Fitting an antibody to a SPOR domain

How can an antibody grip a surface that mixes greasy side chains, exposed backbone and charges of both signs? That is the problem posed by this site on a SPOR domain-containing protein from Paenacidovorax monticola, where strands rich in valine lie among polar loops. Burying a hydrocarbon is generally favorable, but any polar group stripped of water needs a new partner.

Target sequence: MQAKRYYITVGVFADGANARKVDKQLRQAKLPTQVQTVGTNKGEYTRVRAGPFRKASEARAAARRIRAMGLEAVVFQQR

Starting antibody Fv: VH: QVQLVQSGGGVVQPGRSLKLSCLASGYIHKDAWFNWVKQRPGRGLEWIGRIKRIDGKTHYNQDFKDRFTISRDKSKNTLYLQMNSLRPEDTAVYYCAREAHHALADWGQGTLVTVSS VL: DIQMTQSPSTLSASVGDRVTITCKASENIGIFVSWYQQKPGKAPKLLIYGADLLLTGVPSRFSGSGSGTDFTLTISSLQPDDFATYYCGQLLNATATFGQGTKVEVK

All structures here, and all verdicts on whether binding improves, weakens or holds, come from computation rather than measurement. Heavy- and light-chain residues carry the prefixes H: and L:, while target residues have none. Numbering runs sequentially along each chain. Each trial modifies the best design so far, initially the starting Fv, and is compared with it.

Problem 1. H:Tyr27 in CDR-H1 rests on Arg67 and hydrogen-bonds to the Leu71 backbone, while L:Leu54 in CDR-L2 shares a backbone hydrogen bond with Gln77. What does H:Y27D + L:L54P do?

Solution. The variant is about level by the score and is not kept. H:Asp27 forms a salt bridge with Arg67, L:Pro54 touches Arg79 instead of bonding to Gln77, and L:Asn93 gains a hydrogen bond to Tyr45. Gains and losses may cancel.

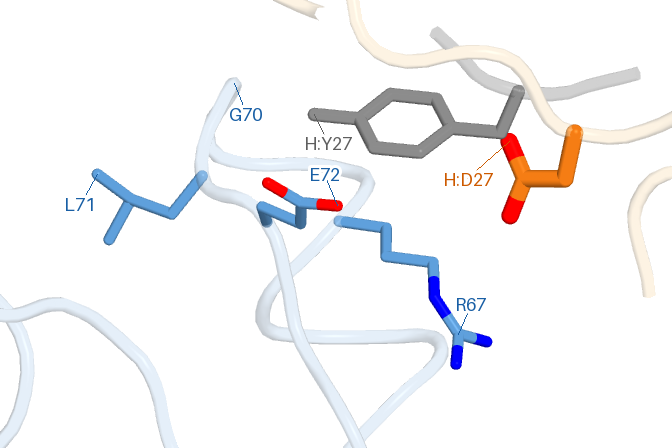
H:Y27D near Arg67, Gly70, Leu71 and Glu72, with the old side chain gray, the new one orange and target residues blue. Dashes in these pictures mark polar contacts in a single prediction; the discussion ignores those that don't recur across predictions.

Problem 2. L:Gly30 in CDR-L1 only grazes Val38, Gly39 and Thr40. How does L:G30I fare?

Solution. It is inferior by the score and is dropped. No reliable complex emerges, so the contacts offer no explanation, though a branched side chain may not fit here.

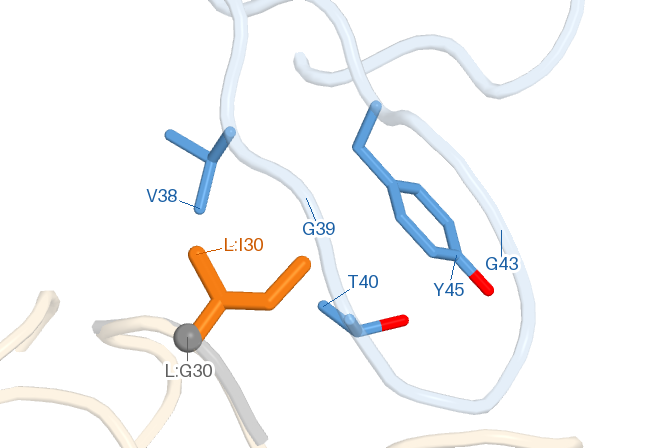
L:G30I overlaid on the earlier pose, with Val38, Gly39, Thr40 and Tyr45.

Problem 3. L:Gly30 lies beside Val38 to Thr40, and L:Leu54 bonds to the Gln77 backbone. What follows from L:G30P + L:L54R?

Solution. The pair is inferior by the score, and its placement is uncertain. Proline might distort CDR-L1, but the two effects cannot be separated.

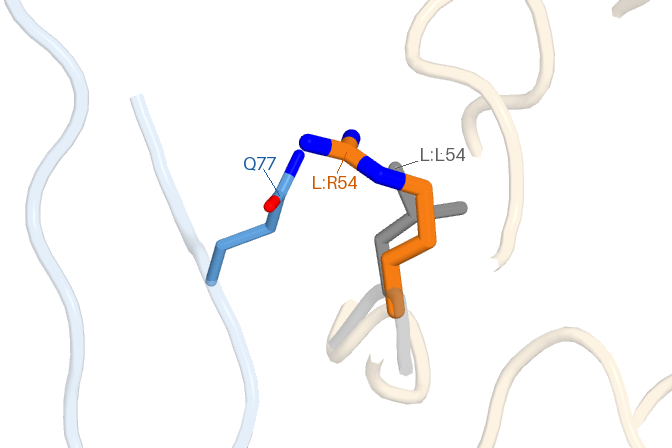
L:L54R overlaid on the earlier pose, with Gln77.

Problem 4. H:Arg98 at the base of CDR-H3 makes a salt bridge with Glu72, and L:Leu53 in CDR-L2 leans on Phe76. What about H:R98L + L:L53I?

Solution. By the score this is inferior, and the starting design stands. The model finds no dependable binding arrangement. Leucine cannot pair with the charge of Glu72, a plausible cause, although L:Ile53 could also contribute.

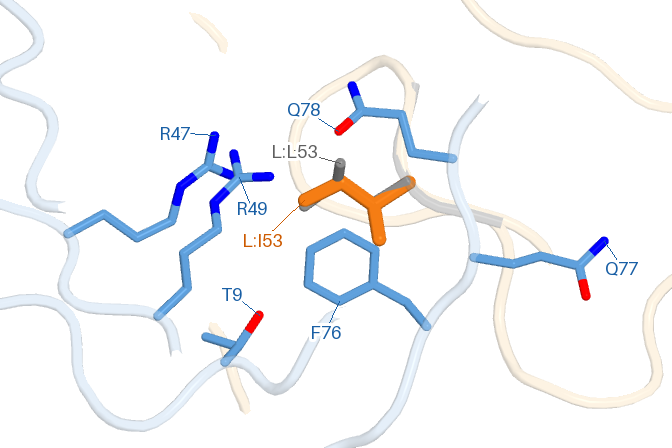
L:L53I overlaid on the earlier pose, with Thr9, Arg47, Arg49 and Phe76.

Problem 5. H:His29 in CDR-H1 hydrogen-bonds to the Gly70 backbone and touches Leu71 and Glu72. H:Glu99 in CDR-H3 has no lasting target contact. How does H:H29V + H:E99Q compare?

Solution. It is superior by the score, and both mutations are carried forward. H:Val29 lies against Glu72 without the hydrogen bond, and H:Gln99 still makes no consistent contact. Removing a negative charge may ease the approach to Glu72, or valine may suit the loop, but the contacts do not settle which mutation helps.

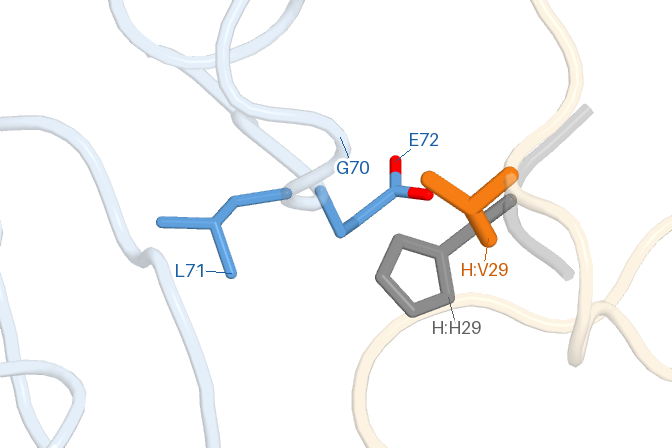
H:H29V beside Gly70, Leu71 and Glu72.

Problem 6. H:His101 in CDR-H3 hydrogen-bonds to the Thr9 backbone and contacts Thr9, Val10 and Glu72. What is the effect of H:H101F?

Solution. Phenylalanine proves superior by the score and is retained. It gives up the hydrogen bond but covers Thr9, Val10, Gly11, Val12, Glu72 and Val74. Having no side chain, Gly11 probably leaves a shallow floor between the valines that suits a flat, nonpolar ring.

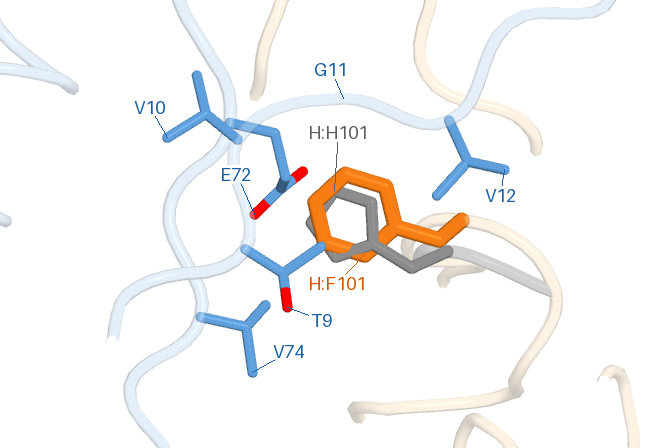
H:H101F among Thr9, Val10, Gly11, Val12, Glu72 and Val74.

Problem 7. H:Ala103, also in CDR-H3, has no persistent contact with the target. What comes of H:A103F?

Solution. The result is superior by the score and becomes the best design so far. H:Phe103 reaches Val74, probably extending the hydrophobic patch covered by H:Phe101. Meanwhile L:Thr56 trades its packing contacts for a hydrogen bond to the Val75 backbone.

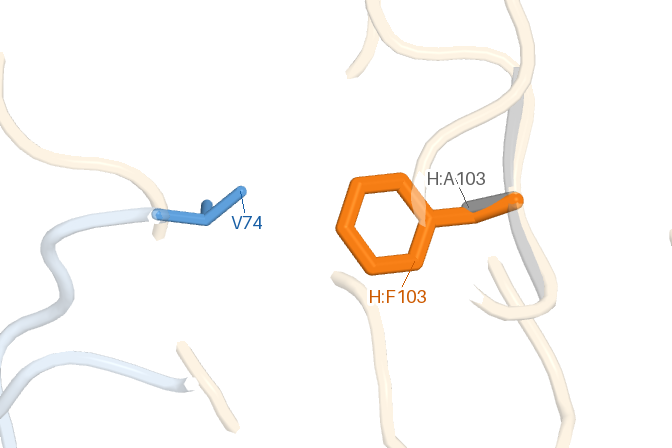
H:A103F with Val74.

Problem 8. L:Leu53 sits against Phe76. How does L:L53K perform?

Solution. The score is essentially unchanged, so leucine stays. L:Lys53 still touches Phe76 but brings a positive charge near Arg47. Its hydrocarbon stem probably stands in for leucine, and small contact gains in CDR-L2 may offset any repulsion.

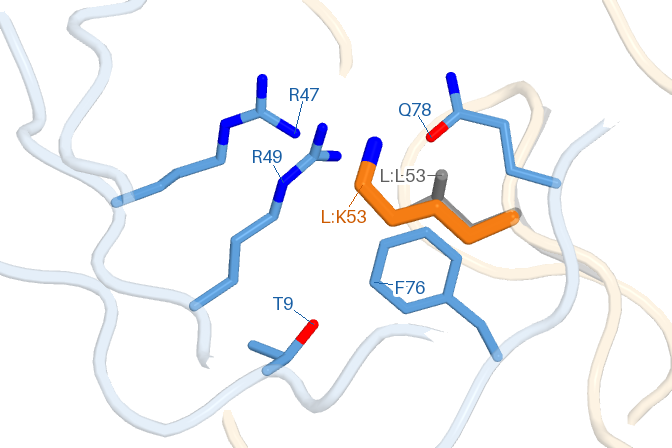
L:L53K with Thr9, Arg47, Arg49 and Phe76.

Problem 9. L:Gly30 makes only glancing contact with Val38, Gly39 and Thr40. What happens with L:G30D?

Solution. Aspartate is far inferior by the score and is discarded. It touches Gly39 and Thr40 and hydrogen-bonds to the Gly39 backbone. However, L:Glu27 loses Asn41, L:Asn28 loses Thr40 and L:Leu92 loses Tyr45. The added side chain seems to displace its neighbors.

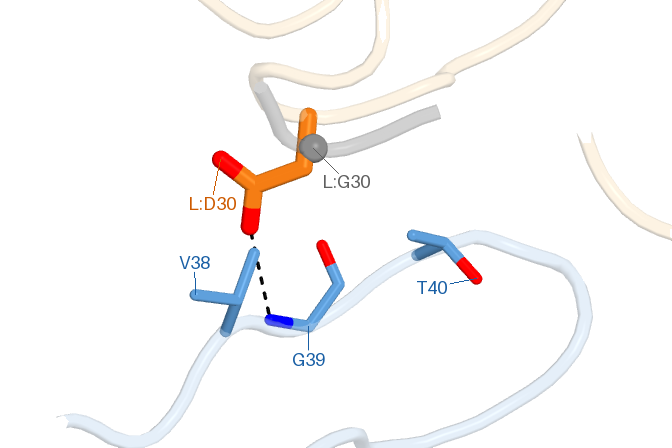
L:G30D beside Val38, Gly39 and Thr40.

Problem 10. At the same lightly touching glycine, what does L:G30A do?

Solution. By the score, alanine is inferior, and glycine remains. The methyl group meets Thr40, but L:Glu27 and L:Asn28 lose the same contacts as with aspartate, and the backbone hydrogen bond between L:Asn28 and Asn41 disappears. The loop probably needs either the close approach or the backbone freedom that glycine allows.

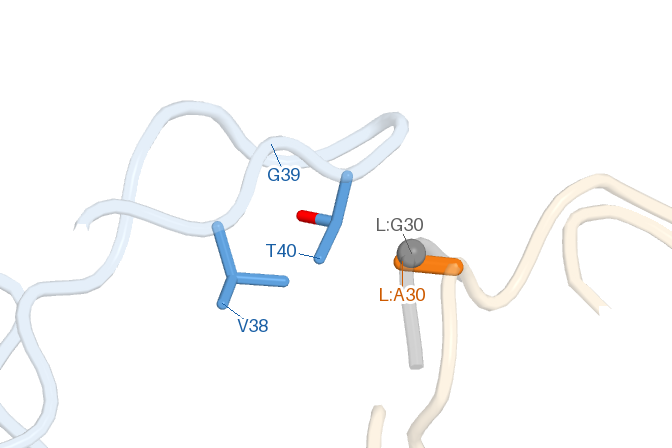
L:G30A beside Val38, Gly39 and Thr40.

Problem 11. H:Ala100 in CDR-H3 contacts Glu72, and L:Gly30 skims Val38 to Thr40. How does H:A100G + L:G30K turn out?

Solution. This combination is far inferior by the score and yields no trustworthy pose. Lysine fits the pattern of trouble at L:Gly30, while the new glycine might loosen CDR-H3. Their shares are unknown.

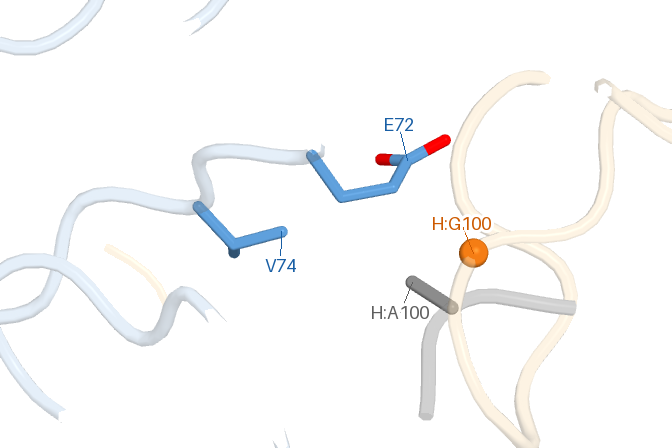
H:A100G overlaid on the earlier pose, with Glu72 and Val74.

Problem 12. H:Phe101 spans Thr9 to Val12, Glu72 and Val74. What does H:F101W change?

Solution. The two designs are roughly tied by the score, and phenylalanine is kept. Tryptophan covers the same residues. H:Tyr27 gains contacts around Gly70 and Leu71, while H:His102 loses Val12. The patch appears to accept a larger aromatic ring without rewarding it.

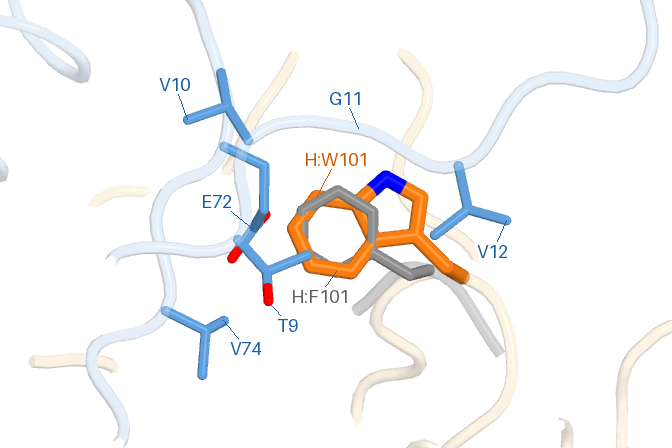
H:F101W among Thr9, Val10, Gly11, Val12, Glu72 and Val74.

Problem 13. H:His102 in CDR-H3 rests on Val12, and L:Gly30 brushes Val38 to Thr40. What results from H:H102F + L:G30R?

Solution. The score marks it as far inferior, so neither mutation is adopted. H:Phe102 hardly reaches Val12. L:Arg30 hydrogen-bonds to the Gly39 backbone, but L:Glu27 and L:Asn28 again lose their packing on Asn41 and Thr40. That recurring loss implicates arginine without clearing phenylalanine.

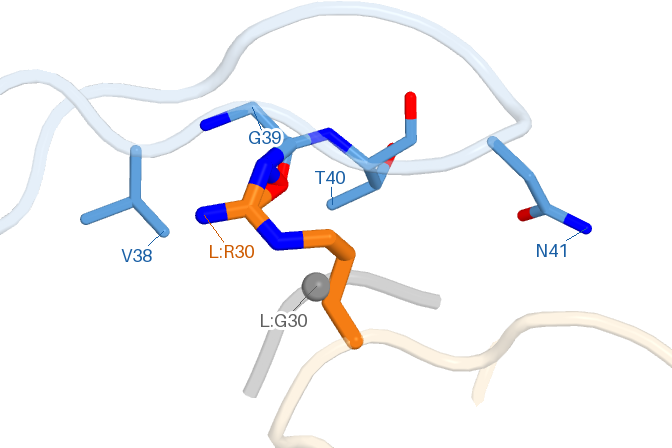
L:G30R beside Val38, Gly39, Thr40 and Asn41.

Problem 14. H:His102 contacts Val12. How does H:H102M compare?

Solution. Little changes by the score, and histidine stays. Methionine keeps Val12 and adds Tyr45, but the framework residue L:Tyr49 loses its hydrogen bond to Thr9 and its contact with Val74. The flexible side chain may gain about as much as is lost nearby.

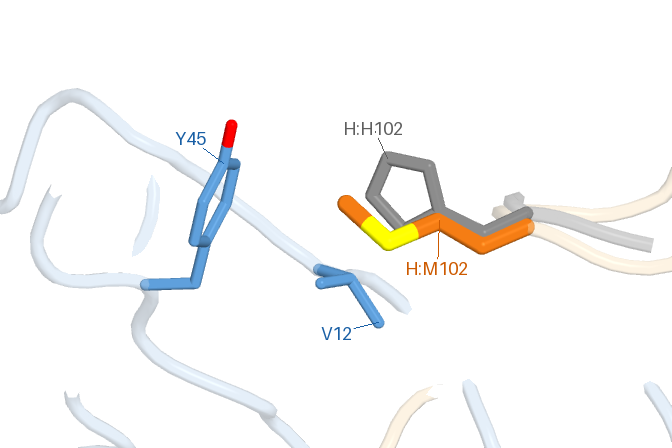
H:H102M with Val12 and Tyr45.

Problem 15. H:Phe103 lies on Val74. What is the outcome of H:F103W?

Solution. Tryptophan is far inferior by the score and is set aside. It still touches Val74, and H:His102 gains Tyr45, so the contacts do not account for the drop. The bulkier ring may strain the packing around CDR-H3.

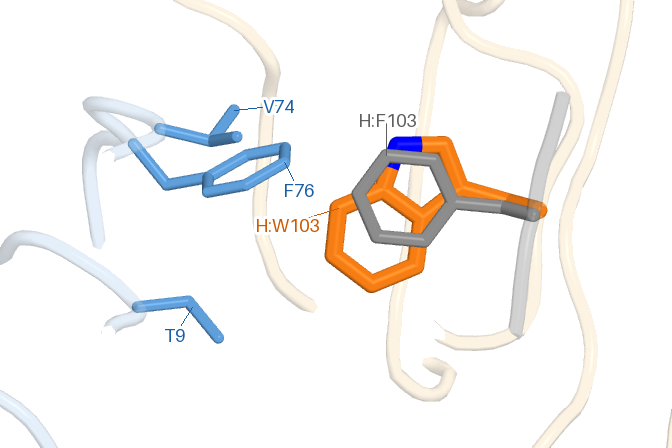
H:F103W with Thr9, Val74 and Phe76.

Problem 16. H:Phe101 covers the patch around Gly11, and L:Gly30 just meets Val38 to Thr40. What does H:F101L + L:G30S bring?

Solution. The variant is far inferior by the score and goes no further. Leucine keeps Thr9, Gly11 and Glu72 but misses Val10, Val12 and Val74. Serine hydrogen-bonds to the Gly39 backbone, with the familiar losses at L:Glu27 and L:Asn28. Either mutation, or both, could be responsible.

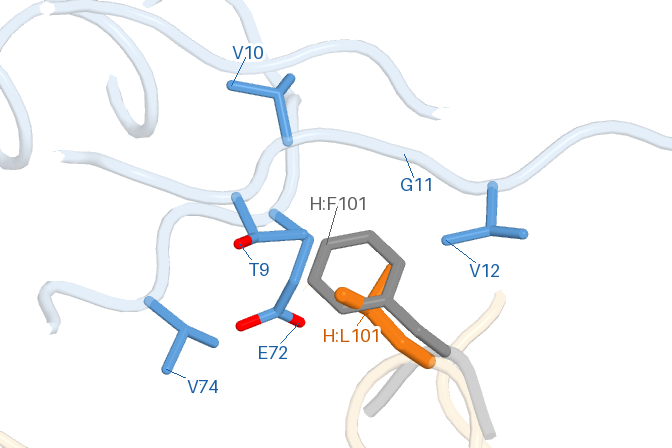
H:F101L among Thr9, Val10, Gly11, Val12, Glu72 and Val74.

Problem 17. L:Leu53 touches Phe76, and L:Asn93 in CDR-L3 touches Lys42. How does L:L53K + L:N93D fare?

Solution. The pair is superior by the score, and both are carried forward. L:Asp93 forms a salt bridge with Lys42, which L:Leu92 now contacts too. L:Lys53 again lies on Phe76 near Arg47. Because L:L53K alone makes little difference to the same parent in trial 8, the new charge pair is the likely source of the gain.

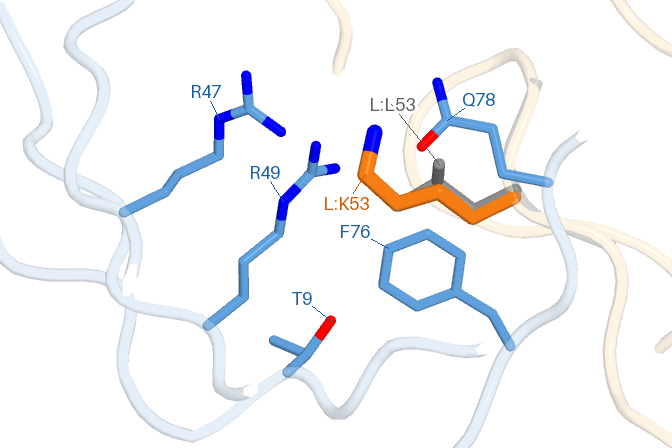
L:L53K with Thr9, Arg47, Arg49 and Phe76.

Problem 18. H:Arg98 pairs with Glu72. What follows from H:R98V?

Solution. Valine is far inferior by the score, so arginine remains. The position loses steady contact with the target and the pose shifts. H:Ala100 leaves Glu72, H:Tyr27 loses a hydrogen bond to the Arg67 backbone, and L:Thr56 leaves Tyr6. Consistent with trial 4, the salt bridge appears to help position the whole antibody.

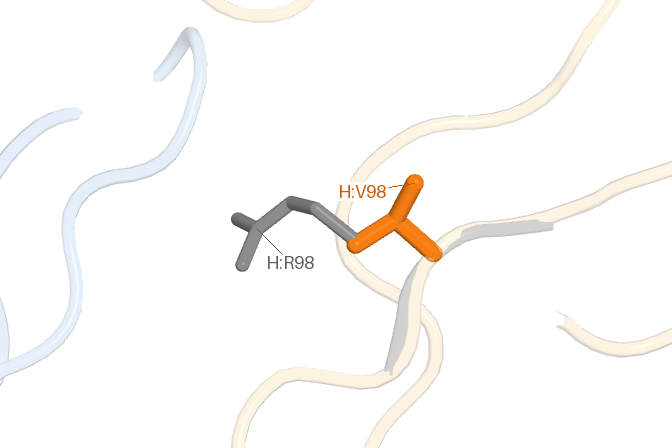
H:R98V in an overlay of the two binders.

The best design overall comes from trial 17 and carries H:H29V + H:E99Q + H:H101F + H:A103F + L:L53K + L:N93D. It is far superior to the start by the score, and its interface is predicted with confidence.

Final sequence: VH: QVQLVQSGGGVVQPGRSLKLSCLASGYIVKDAWFNWVKQRPGRGLEWIGRIKRIDGKTHYNQDFKDRFTISRDKSKNTLYLQMNSLRPEDTAVYYCARQAFHFLADWGQGTLVTVSS VL: DIQMTQSPSTLSASVGDRVTITCKASENIGIFVSWYQQKPGKAPKLLIYGADKLLTGVPSRFSGSGSGTDFTLTISSLQPDDFATYYCGQLLDATATFGQGTKVEVK

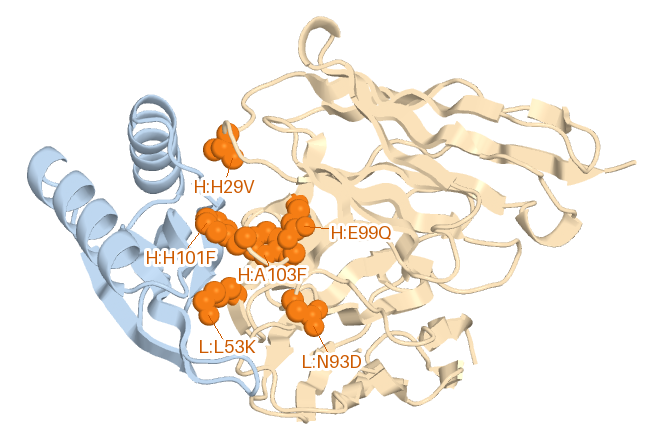
The whole final complex, with the target pale blue, the binder pale orange and side chains that differ from the start as orange spheres.

The predictions favor a hydrophobic center flanked by matched charges. The patch around Gly11, Val12 and Val74 suits an aromatic ring at H:101, either phenylalanine or tryptophan, with phenylalanine at H:103. Glu72 calls for the positive charge of H:Arg98, and Lys42 appears to welcome aspartate at L:93. H:Val29 and H:Gln99 are favored as a pair. The modelled interface also includes L:Phe32 against Val12, Val38, Thr40 and Tyr45, and L:Tyr49 against Thr9, Val74 and Phe76, though neither is varied here.

There is more latitude at L:53, where leucine or lysine can cover Phe76, and at H:102, where histidine or methionine can meet Val12. The predictions argue against replacing H:Arg98 with an aliphatic residue, enlarging H:Phe103 to tryptophan, or giving L:Gly30 a side chain. Every variant that replaces this glycine is predicted to bind less well, even when it adds a hydrogen bond, probably because its neighbors lose their fit against Thr40 and Asn41.